# Minibinder variants against a RidA family protein

Target, a RidA family protein: MTSDAVRRVQSGSPWEEAFGFARAVAAGDRVVVGGTTSFKGSVLYGEGDPYEQARVAFDTALEAIAEFGLGAESVIRTRLFLAHARDVDAVGRAHKEIFDQVRPVTTFVVVTGFVDPRILVEAELEAYRGAVDS

Starting design, a 72-residue minibinder: NDGLTLPQKYDRFARRLKARLLKLIKKLSKKELMKVIMEGILDFIAENGASTSIDMMDGIFNQFMEFVEANQ

Structure prediction before any mutation:
Amino acid sequence: MTSDAVRRVQSGSPWEEAFGFARAVAAGDRVVVGGTTSFKGSVLYGEGDPYEQARVAFDTALEAIAEFGLGAESVIRTRLFLAHARDVDAVGRAHKEIFDQVRPVTTFVVVTGFVDPRILVEAELEAYRGAVDS
Amino acid sequence: NDGLTLPQKYDRFARRLKARLLKLIKKLSKKELMKVIMEGILDFIAENGASTSIDMMDGIFNQFMEFVEANQ
């Protein structure tokens, strides 16, 4: 394949059209995935459970990069937004289980609250195709 | 009056939006009902200053559309 096009993954969400968003964008060797929660369709998985919410959010974000042939081993950056500071440990453990062999850079940010108060965790990630060669 | 927590404000918003949708469900097209839902979510965010993202708004939107479809 030629490497010159920017490609976008859309989820079919009306918000993507309304605000000009994509779920993921691939540009050359780099793929970035937007903020992802444990929502799958209309169902919020892991209510009351920040560990499960992080696991599901990352699974969904990793599915988005899989469209470009990449997996967790290609992830170079994660960013996590938390509703409560006390949840850092649980979310960090979920992160370690997925990424311990990869060790992306990461940032945790505590926000004042999410629009749906059942949401405890939102995750972003960035992947790079060359990451696995080293 | 308004001494409610964010979860209580969200519950009130959700109940009120569902009630409004039931009144409109035989009067509006699916596309128009989608617009009512989207506007309701944006109004709630603006009124309460909550953090959001596309994924969050989409999850909430889909819950209200499921409600609409179940009551048609």
């Amino acid at each position: 394949m030629t490497s010159d096009a920017v490609r976008r993954v859309q989820s079919g969400s009306p918000w993507e059209e309304a605000f000009g968003f994509a779920r993921a964008v691939a540009a050359g060797d780099r793929v970035v995935v937007g903020g992802t929660t444990s929502f799958k369709g209309s169902v919020l998985y892991g209510e009351g459970d920040p560990y499960e919410q992080a696991r599901v959010a990352f699974d969904t974000a990793l599915e988005a990069i899989a469209e470009f042939g990449l997996g967790a081993e290609s992830v170079i950056r994660t960013r996590l937004f938390l509703a409560h500071a006390r949840d850092v440990d649980a979310v960090g453990r979920a992160h370690k289980e997925i990424f311990d062999q990869v060790r992306p850079v990461t940032t945790f940010v505590v926000v004042t609250g999410f629009v749906d108060p059942r949401i405890l965790v939102e995750a972003e990630l960035e992947a790079y195709r060359g990451a696995v060669d080293s | 009056n308004d001494g409610l927590t964010l979860p209580q404000k969200y519950d009130r918003f959700a109940r009120r939006l569902k009630a409004r949708l039931l009144k409109l469900i035989k009067k509006l097209s699916k596309k128009e009902l989608m617009k009512v839902i989207m506007e309701g979510i944006l109004d709630f965010i603006a009124e309460n200053g909550a953090s959001t993202s596309i994924d969050m708004m989409d999850g909430i939107f889909n819950q209200f559309m499921e409600f609409v479809e179940a009551n048609q």

The site has two largely nonpolar patches: target Pro14, Trp15 and Phe19 on a helix, and a target loop carrying Phe114, Val115 and Pro117. Binder helices 2 and 3 reach both patches, while their connecting loop and helix 1 meet the target loop. Target Ser13, Arg23, Thr37, Ser42, Arg118 and Glu122 supply polar contacts.

All structures and binding effects described here are computed, not measured. Each variant is built on and compared with the current lead, initially the starting design. Residues belong to the binder unless marked as the target's.

## 1. p.Tyr10Phe + p.Ile41Phe

This variant is predicted to bind worse. In the current lead, Tyr10 in helix 1 rests on target Asp116 and Pro117, and Ile41 in helix 2 on target Trp15. The changes remove a hydroxyl and add bulk, respectively, but the modelled complex is too uncertain to show which matters.

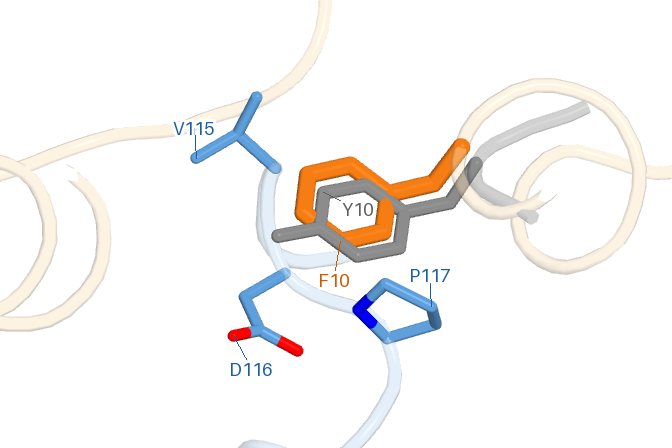
Close-up of p.Tyr10Phe, with the old side chain gray, the new one orange, and target Val115, Asp116 and Pro117 blue. Each close-up shows one of several predicted models, with close polar atoms joined by dashes; a bond that most other predictions lack is treated as absent in the text.

## 2. p.Ser53Lys + p.Glu66Lys

The modelled interaction gets weaker. Loop residue Ser53 hydrogen-bonds to target Glu122, whereas lysine lies against it and forms a salt bridge with target Glu124. In helix 3, Lys66 touches target Ser42 without glutamate's hydrogen bond. Ser51 also loses a bond to target Gly113, and the salt bridge apparently cannot repay these losses.

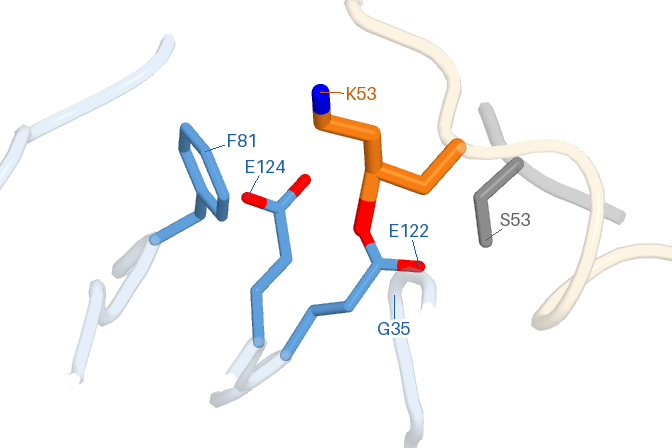
p.Ser53Lys beside target Glu122 and Glu124.

## 3. p.Tyr10Leu + p.Asp58Glu

Predicted binding stays about the same, and the current lead is kept. Leu10 touches target Asp116 but not Pro117. Glu58, in helix 3, preserves the hydrogen bond to target Ser13 while bringing its negative charge near target Glu16. Gains elsewhere, including a Ser51 bond to target Thr112, may offset the costs.

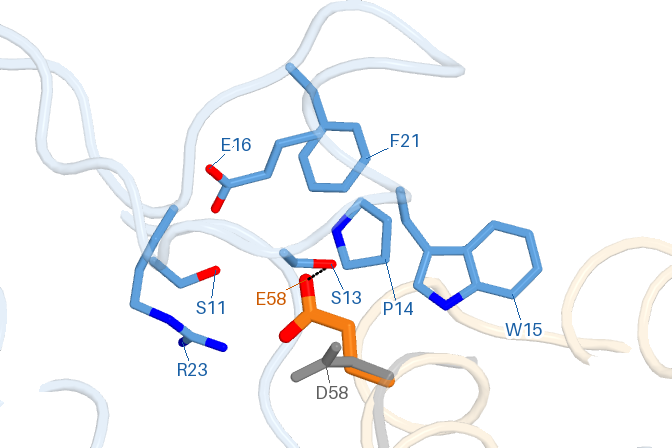
p.Asp58Glu with target Ser13, Trp15 and Glu16.

## 4. p.Leu42Tyr + p.Gly59Leu

By the model, this variant is far less likely to bind. Leu42 in helix 2 sits against target Trp15 and Phe19, while Gly59 in helix 3 only grazes target Phe39, Gly41 and Ser42. Larger side chains could crowd either spot, though no reliable arrangement emerges to confirm this.

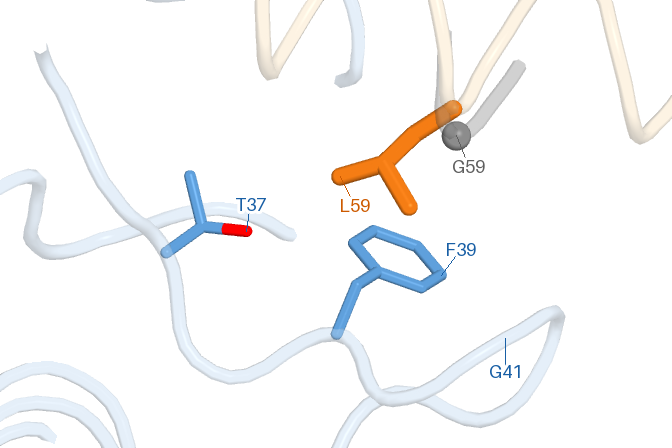
p.Gly59Leu near target Thr37, Phe39 and Gly41.

## 5. p.Phe44Tyr + p.Gly59Glu

The pair is predicted to weaken binding. Phe44 in helix 2, which contacts target Val115, gains a hydroxyl, and position 59 gains bulk and charge near target Phe39. The binder cannot be placed with confidence, so the new contacts are unknown.

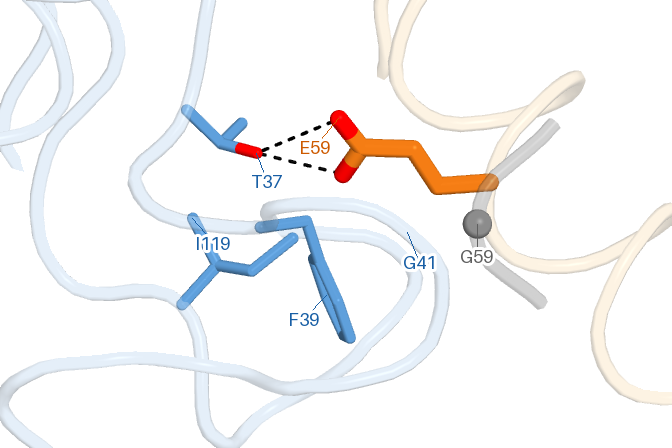
p.Gly59Glu among target Thr37, Phe39, Gly41 and Ile119.

## 6. p.Ser53Val + p.Gln63His

The modelled interaction gets much weaker. Valine lacks the hydroxyl that Ser53 offers target Glu122. Histidine may not reproduce the hydrogen bonds from Gln63, in helix 3, to target Arg118 and the target Ser42 backbone. Without a dependable model of the complex, both explanations remain inferences.

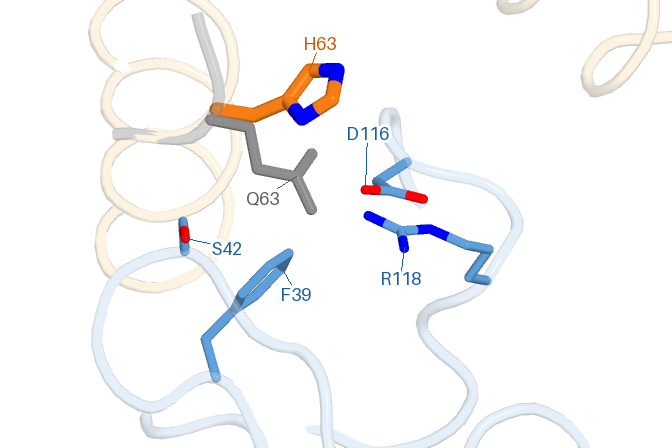
p.Gln63His with target Ser42 and Arg118.

## 7. p.Asp55Val + p.Asp58Phe

Binding is predicted to be worse. Asp55 in helix 3 forms a salt bridge with target Arg23 and hydrogen-bonds to target Thr37, whereas valine simply touches target Phe21 and Gly35. Phe58 lies along target Gly12 to Pro14 without bonding to target Ser13. Nonpolar contact seems a poor substitute for this polar network.

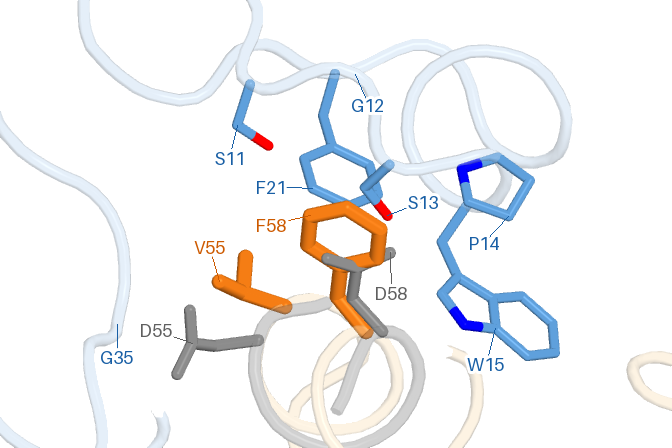
p.Asp55Val + p.Asp58Phe with target Ser13, Pro14, Phe21 and Gly35.

## 8. p.Gly59Asn + p.Phe61Leu

The model makes this variant less likely to bind. Asn59 reaches target Phe39, but Leu61 in helix 3 touches only target Pro14, where phenylalanine also covers target Trp15. Lost aromatic packing may contribute. So may limited room at 59, since leucine, glutamate and asparagine there all accompany weaker predictions.

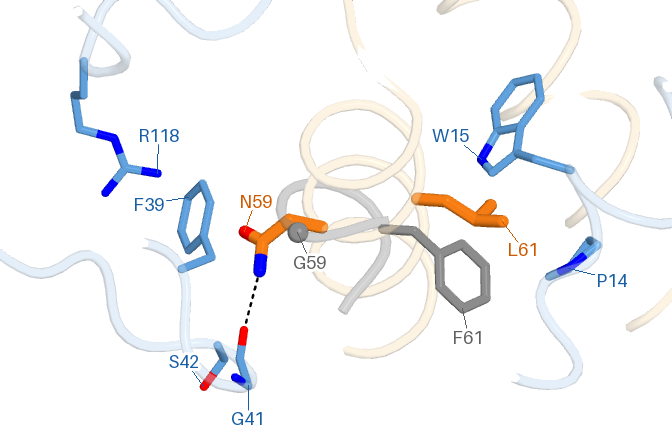
p.Gly59Asn + p.Phe61Leu with target Pro14, Trp15 and Phe39.

## 9. p.Phe44Tyr + p.Met56Ile

This variant is predicted to bind far better and becomes the current lead. Tyr44 stays against target Val115 and adds a hydrogen bond to its backbone. In helix 3, Ile56 keeps methionine's contacts with target Thr37, Phe114 and Ile119, but not with target Val115 or Glu122.

The new bond and a less flexible, branched side chain may both help, though neither change is tested alone. Tyr44 also appears in variant 5, which suggests that Glu59 is the liability there.

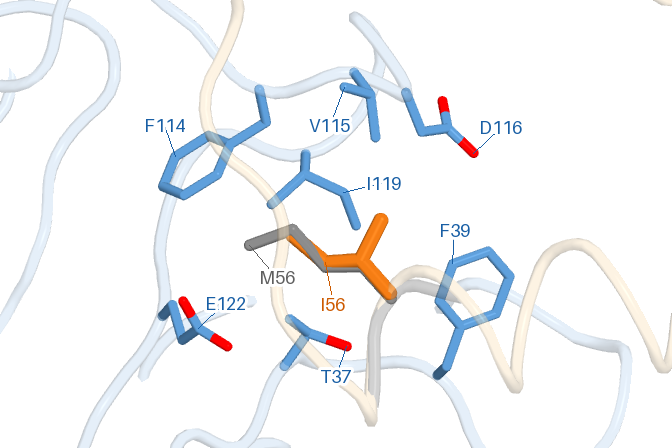
p.Met56Ile among target Thr37, Phe114 and Ile119.

## 10. p.Tyr10Arg

The change is predicted to weaken binding. Arginine still touches target Pro117 but loses target Asp116, and its positive charge approaches target Arg118. Gln63 also loses its hydrogen bond to that target arginine, so repulsion may be disturbing a neighbouring contact.

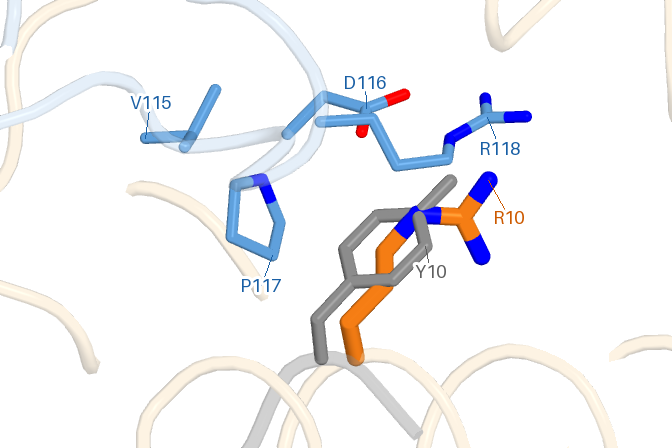
p.Tyr10Arg beside target Asp116, Pro117 and Arg118.

## 11. p.Ile60Lys + p.Asn62Gln

Predicted binding is far worse. In helix 3, Ile60 rests on target Asp116, and lysine adds a salt bridge to it and contact with target Phe39. However, Gln62 lacks asparagine's hydrogen bond to the target Gly41 backbone, and Tyr44 loses its bond to target Val115. The salt bridge may not cover these losses and the cost of stripping water from lysine.

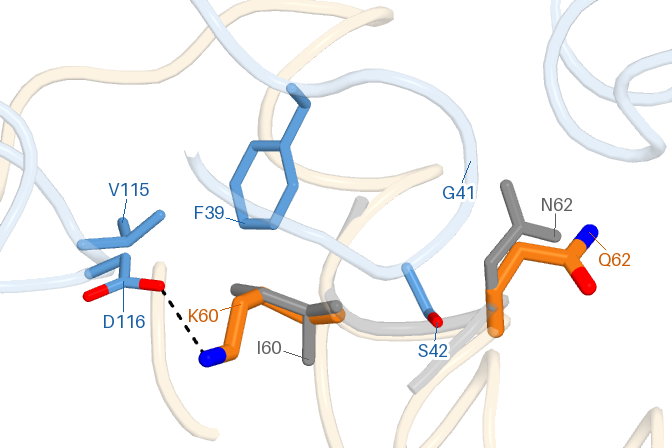
p.Ile60Lys + p.Asn62Gln with target Phe39, Gly41 and Asp116.

## 12. p.Ile45Val + p.Asp58Pro

The modelled interaction weakens sharply. Val45 in helix 2 retains contact with target Val115. Pro58 gives up the hydrogen bond to target Ser13, and the adjacent Met57 loses its backbone bond to target Trp15. Proline, which is rigid and has no amide hydrogen, plausibly distorts helix 3.

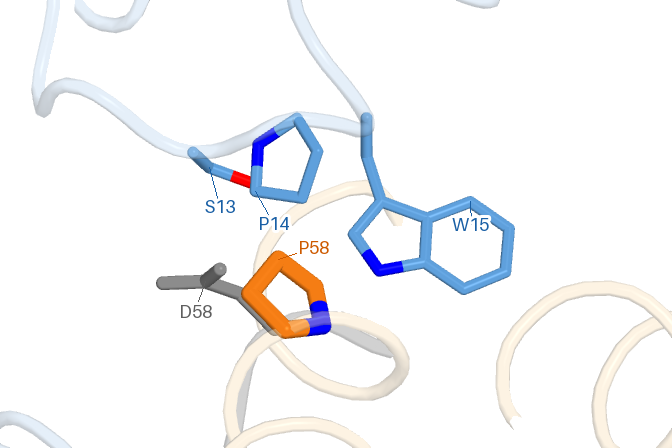
p.Asp58Pro next to target Ser13, Pro14 and Trp15.

## 13. p.Met57Phe

This single change makes binding far less likely, by the model. Like methionine, Phe57 in helix 3 touches target Trp15 and Phe19 and keeps the backbone hydrogen bond, although Asp58 loses contact with target Trp15. The contacts do not explain so large a drop; a rigid ring may fit less well than a flexible chain.

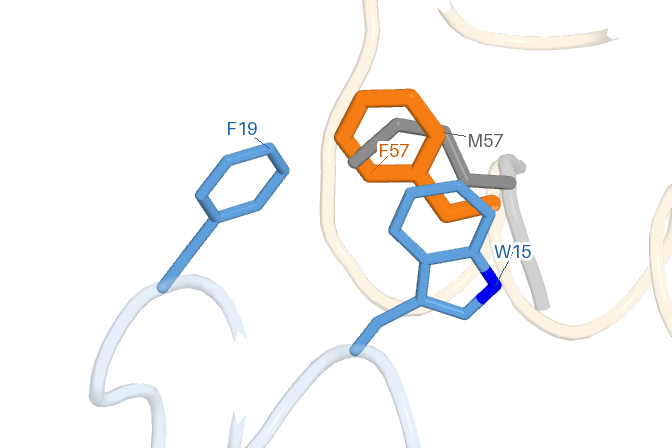
p.Met57Phe against target Trp15 and Phe19.

## 14. p.Ile54Gly + p.Glu66Asp

The pair is predicted to strengthen binding, and both changes enter the current lead. Gly54, early in helix 3, gives up most of isoleucine's contact with target Trp15 and Phe21. The shorter Asp66 still hydrogen-bonds to target Ser42 but no longer packs against it. Elsewhere, Leu6 gains contact with target Pro117 and Asp58 with target Ser13. The binder may settle more comfortably, but the contacts give no clear cause.

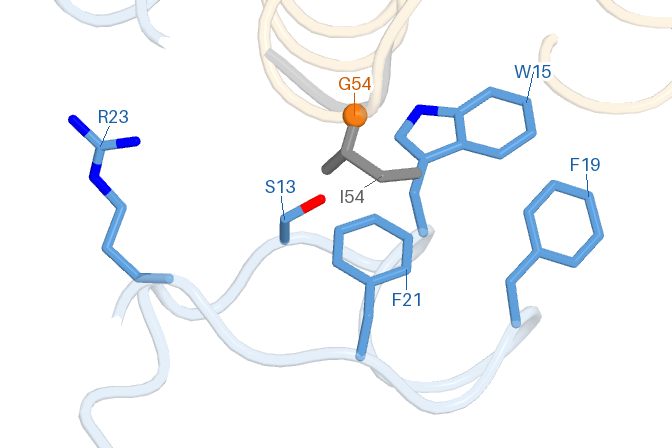
p.Ile54Gly with target Trp15, Phe19 and Phe21.

## 15. p.Asp58Leu

The modelled interaction is essentially unchanged, so Asp58 stays. Leucine touches target Ser13 without hydrogen-bonding to it, while Asn62 gains a bond to the target Gly41 backbone and Gln63 contacts target Phe39. Aspartate's bond thus appears dispensable here, hinting that the loss of Asp55 or phenylalanine's bulk matters more in variant 7.

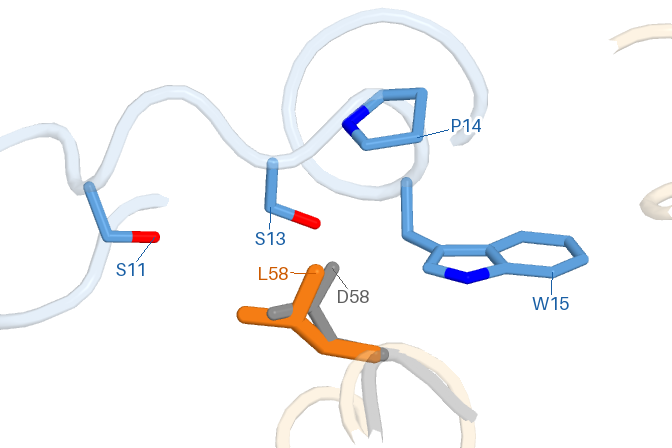
p.Asp58Leu near target Ser13, Pro14 and Trp15.

## 16. p.Asn48Ala

This variant is predicted to bind better and takes over as the current lead. Asn48 in helix 2 has no consistent target contact, and alanine only brushes target Val115, so contacts explain little. Alanine favors helices more than asparagine does and may steady the approach to the binder's loop.

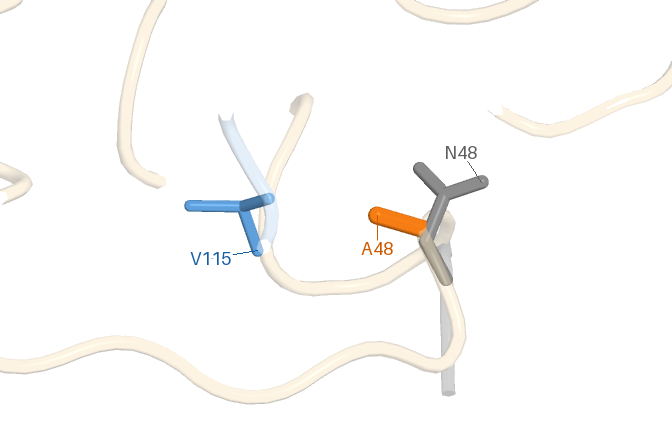
p.Asn48Ala beside target Val115.

## 17. p.Asn62Gln

Predicted binding holds about level, and the change is not kept. Either amide lies against target Gly41 and Ser42. This tolerance points to Lys60 as the main problem in variant 11, although the surrounding sequence now differs.

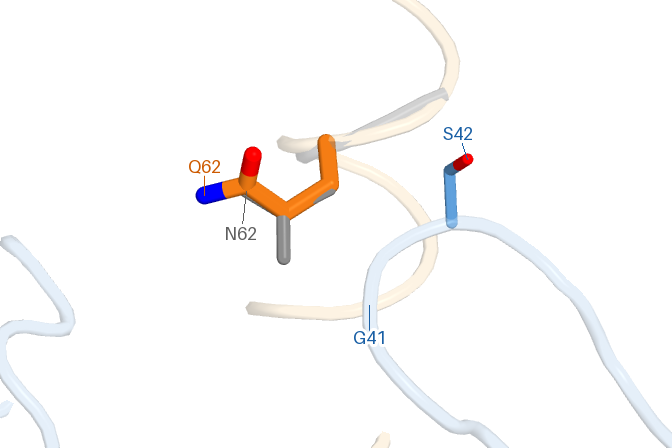
p.Asn62Gln with target Gly41 and Ser42.

## 18. p.Pro7Glu + p.Asn62Tyr

By the model, this variant is about as likely to bind, and the current lead stands. Glu7 in helix 1 largely loses proline's contact with target Pro117, while Tyr62 still meets target Gly41 and Ser42. Asp58 loses packing against target Ser13 and nears the like-charged target Glu16. Both changed positions seem permissive, unless their effects cancel.

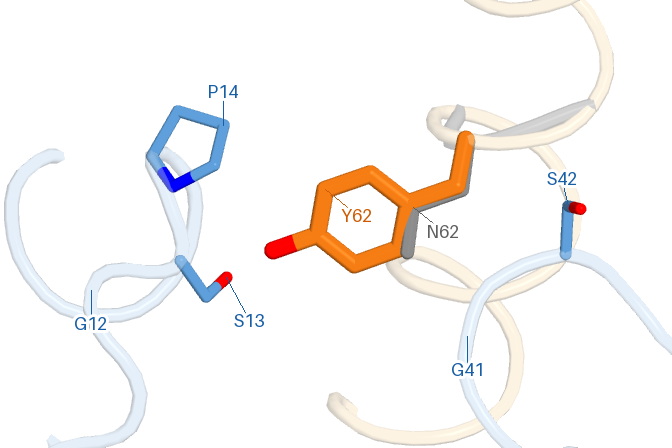
p.Asn62Tyr with target Pro14, Gly41 and Ser42.

## 19. p.Ser51Ala

The change is predicted to be about neutral and is not carried forward. In the binder's loop, alanine keeps serine's contacts with target Val111 and Phe114 and its hydrogen bonds with target Gly113 and Val115. Those bonds join backbone to backbone, which probably makes the hydroxyl unnecessary.

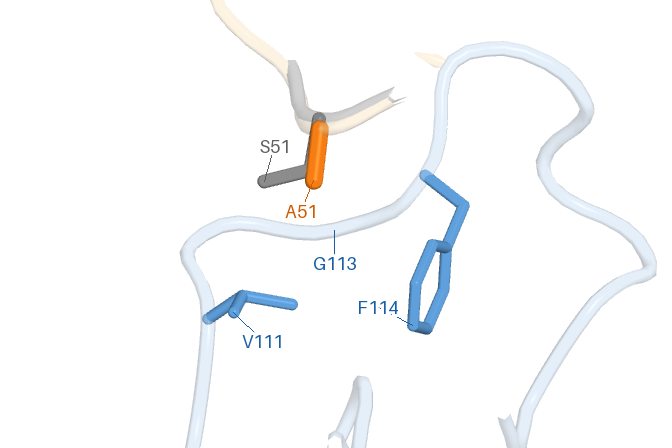
p.Ser51Ala along target Val111, Gly113, Phe114 and Val115.

## The best design

Variant 16 is the best overall and is predicted to bind far better than the starting design. It carries p.Phe44Tyr + p.Asn48Ala + p.Ile54Gly + p.Met56Ile + p.Glu66Asp.

Final sequence: NDGLTLPQKYDRFARRLKARLLKLIKKLSKKELMKVIMEGILDYIAEAGASTSGDIMDGIFNQFMDFVEANQ

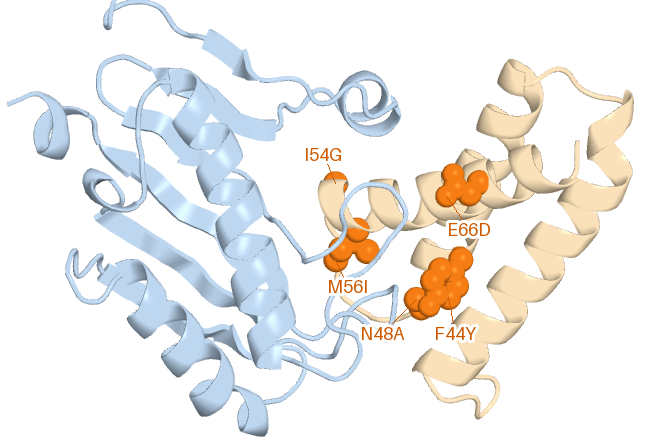
The final complex, with the target pale blue, the binder pale orange, and side chains that differ from the start as orange spheres.

## What this target wants from a binder

The predictions favor nonpolar side chains over target Pro14, Trp15 and Phe19, supplied by Met38, Ile41, Leu42, Met57 and Phe61. Shape seems important, with methionine strongly preferred to phenylalanine at 57. At the target loop, they favor Tyr44 bonding to the target Val115 backbone, combined with branched Ile56 against target Phe114 and Ile119. Position 51 pairs its backbone with the same loop.

The favored polar contacts link Ser53 to target Glu122, Asp55 to target Thr37, Gln63 to target Ser42 and Arg118, and an acid at 66 to target Ser42. Smaller residues can help, as with Ala48 alone and Gly54 together with Asp66. Positions 51, 58 and 62 accept some variety.

The predictions argue directly against Arg10 and Phe57. From paired changes, and so less certainly, they also discourage Pro58, Lys60, any of the side chains tried in place of Gly59, and sacrificing the polar contacts at 53, 55 and 63.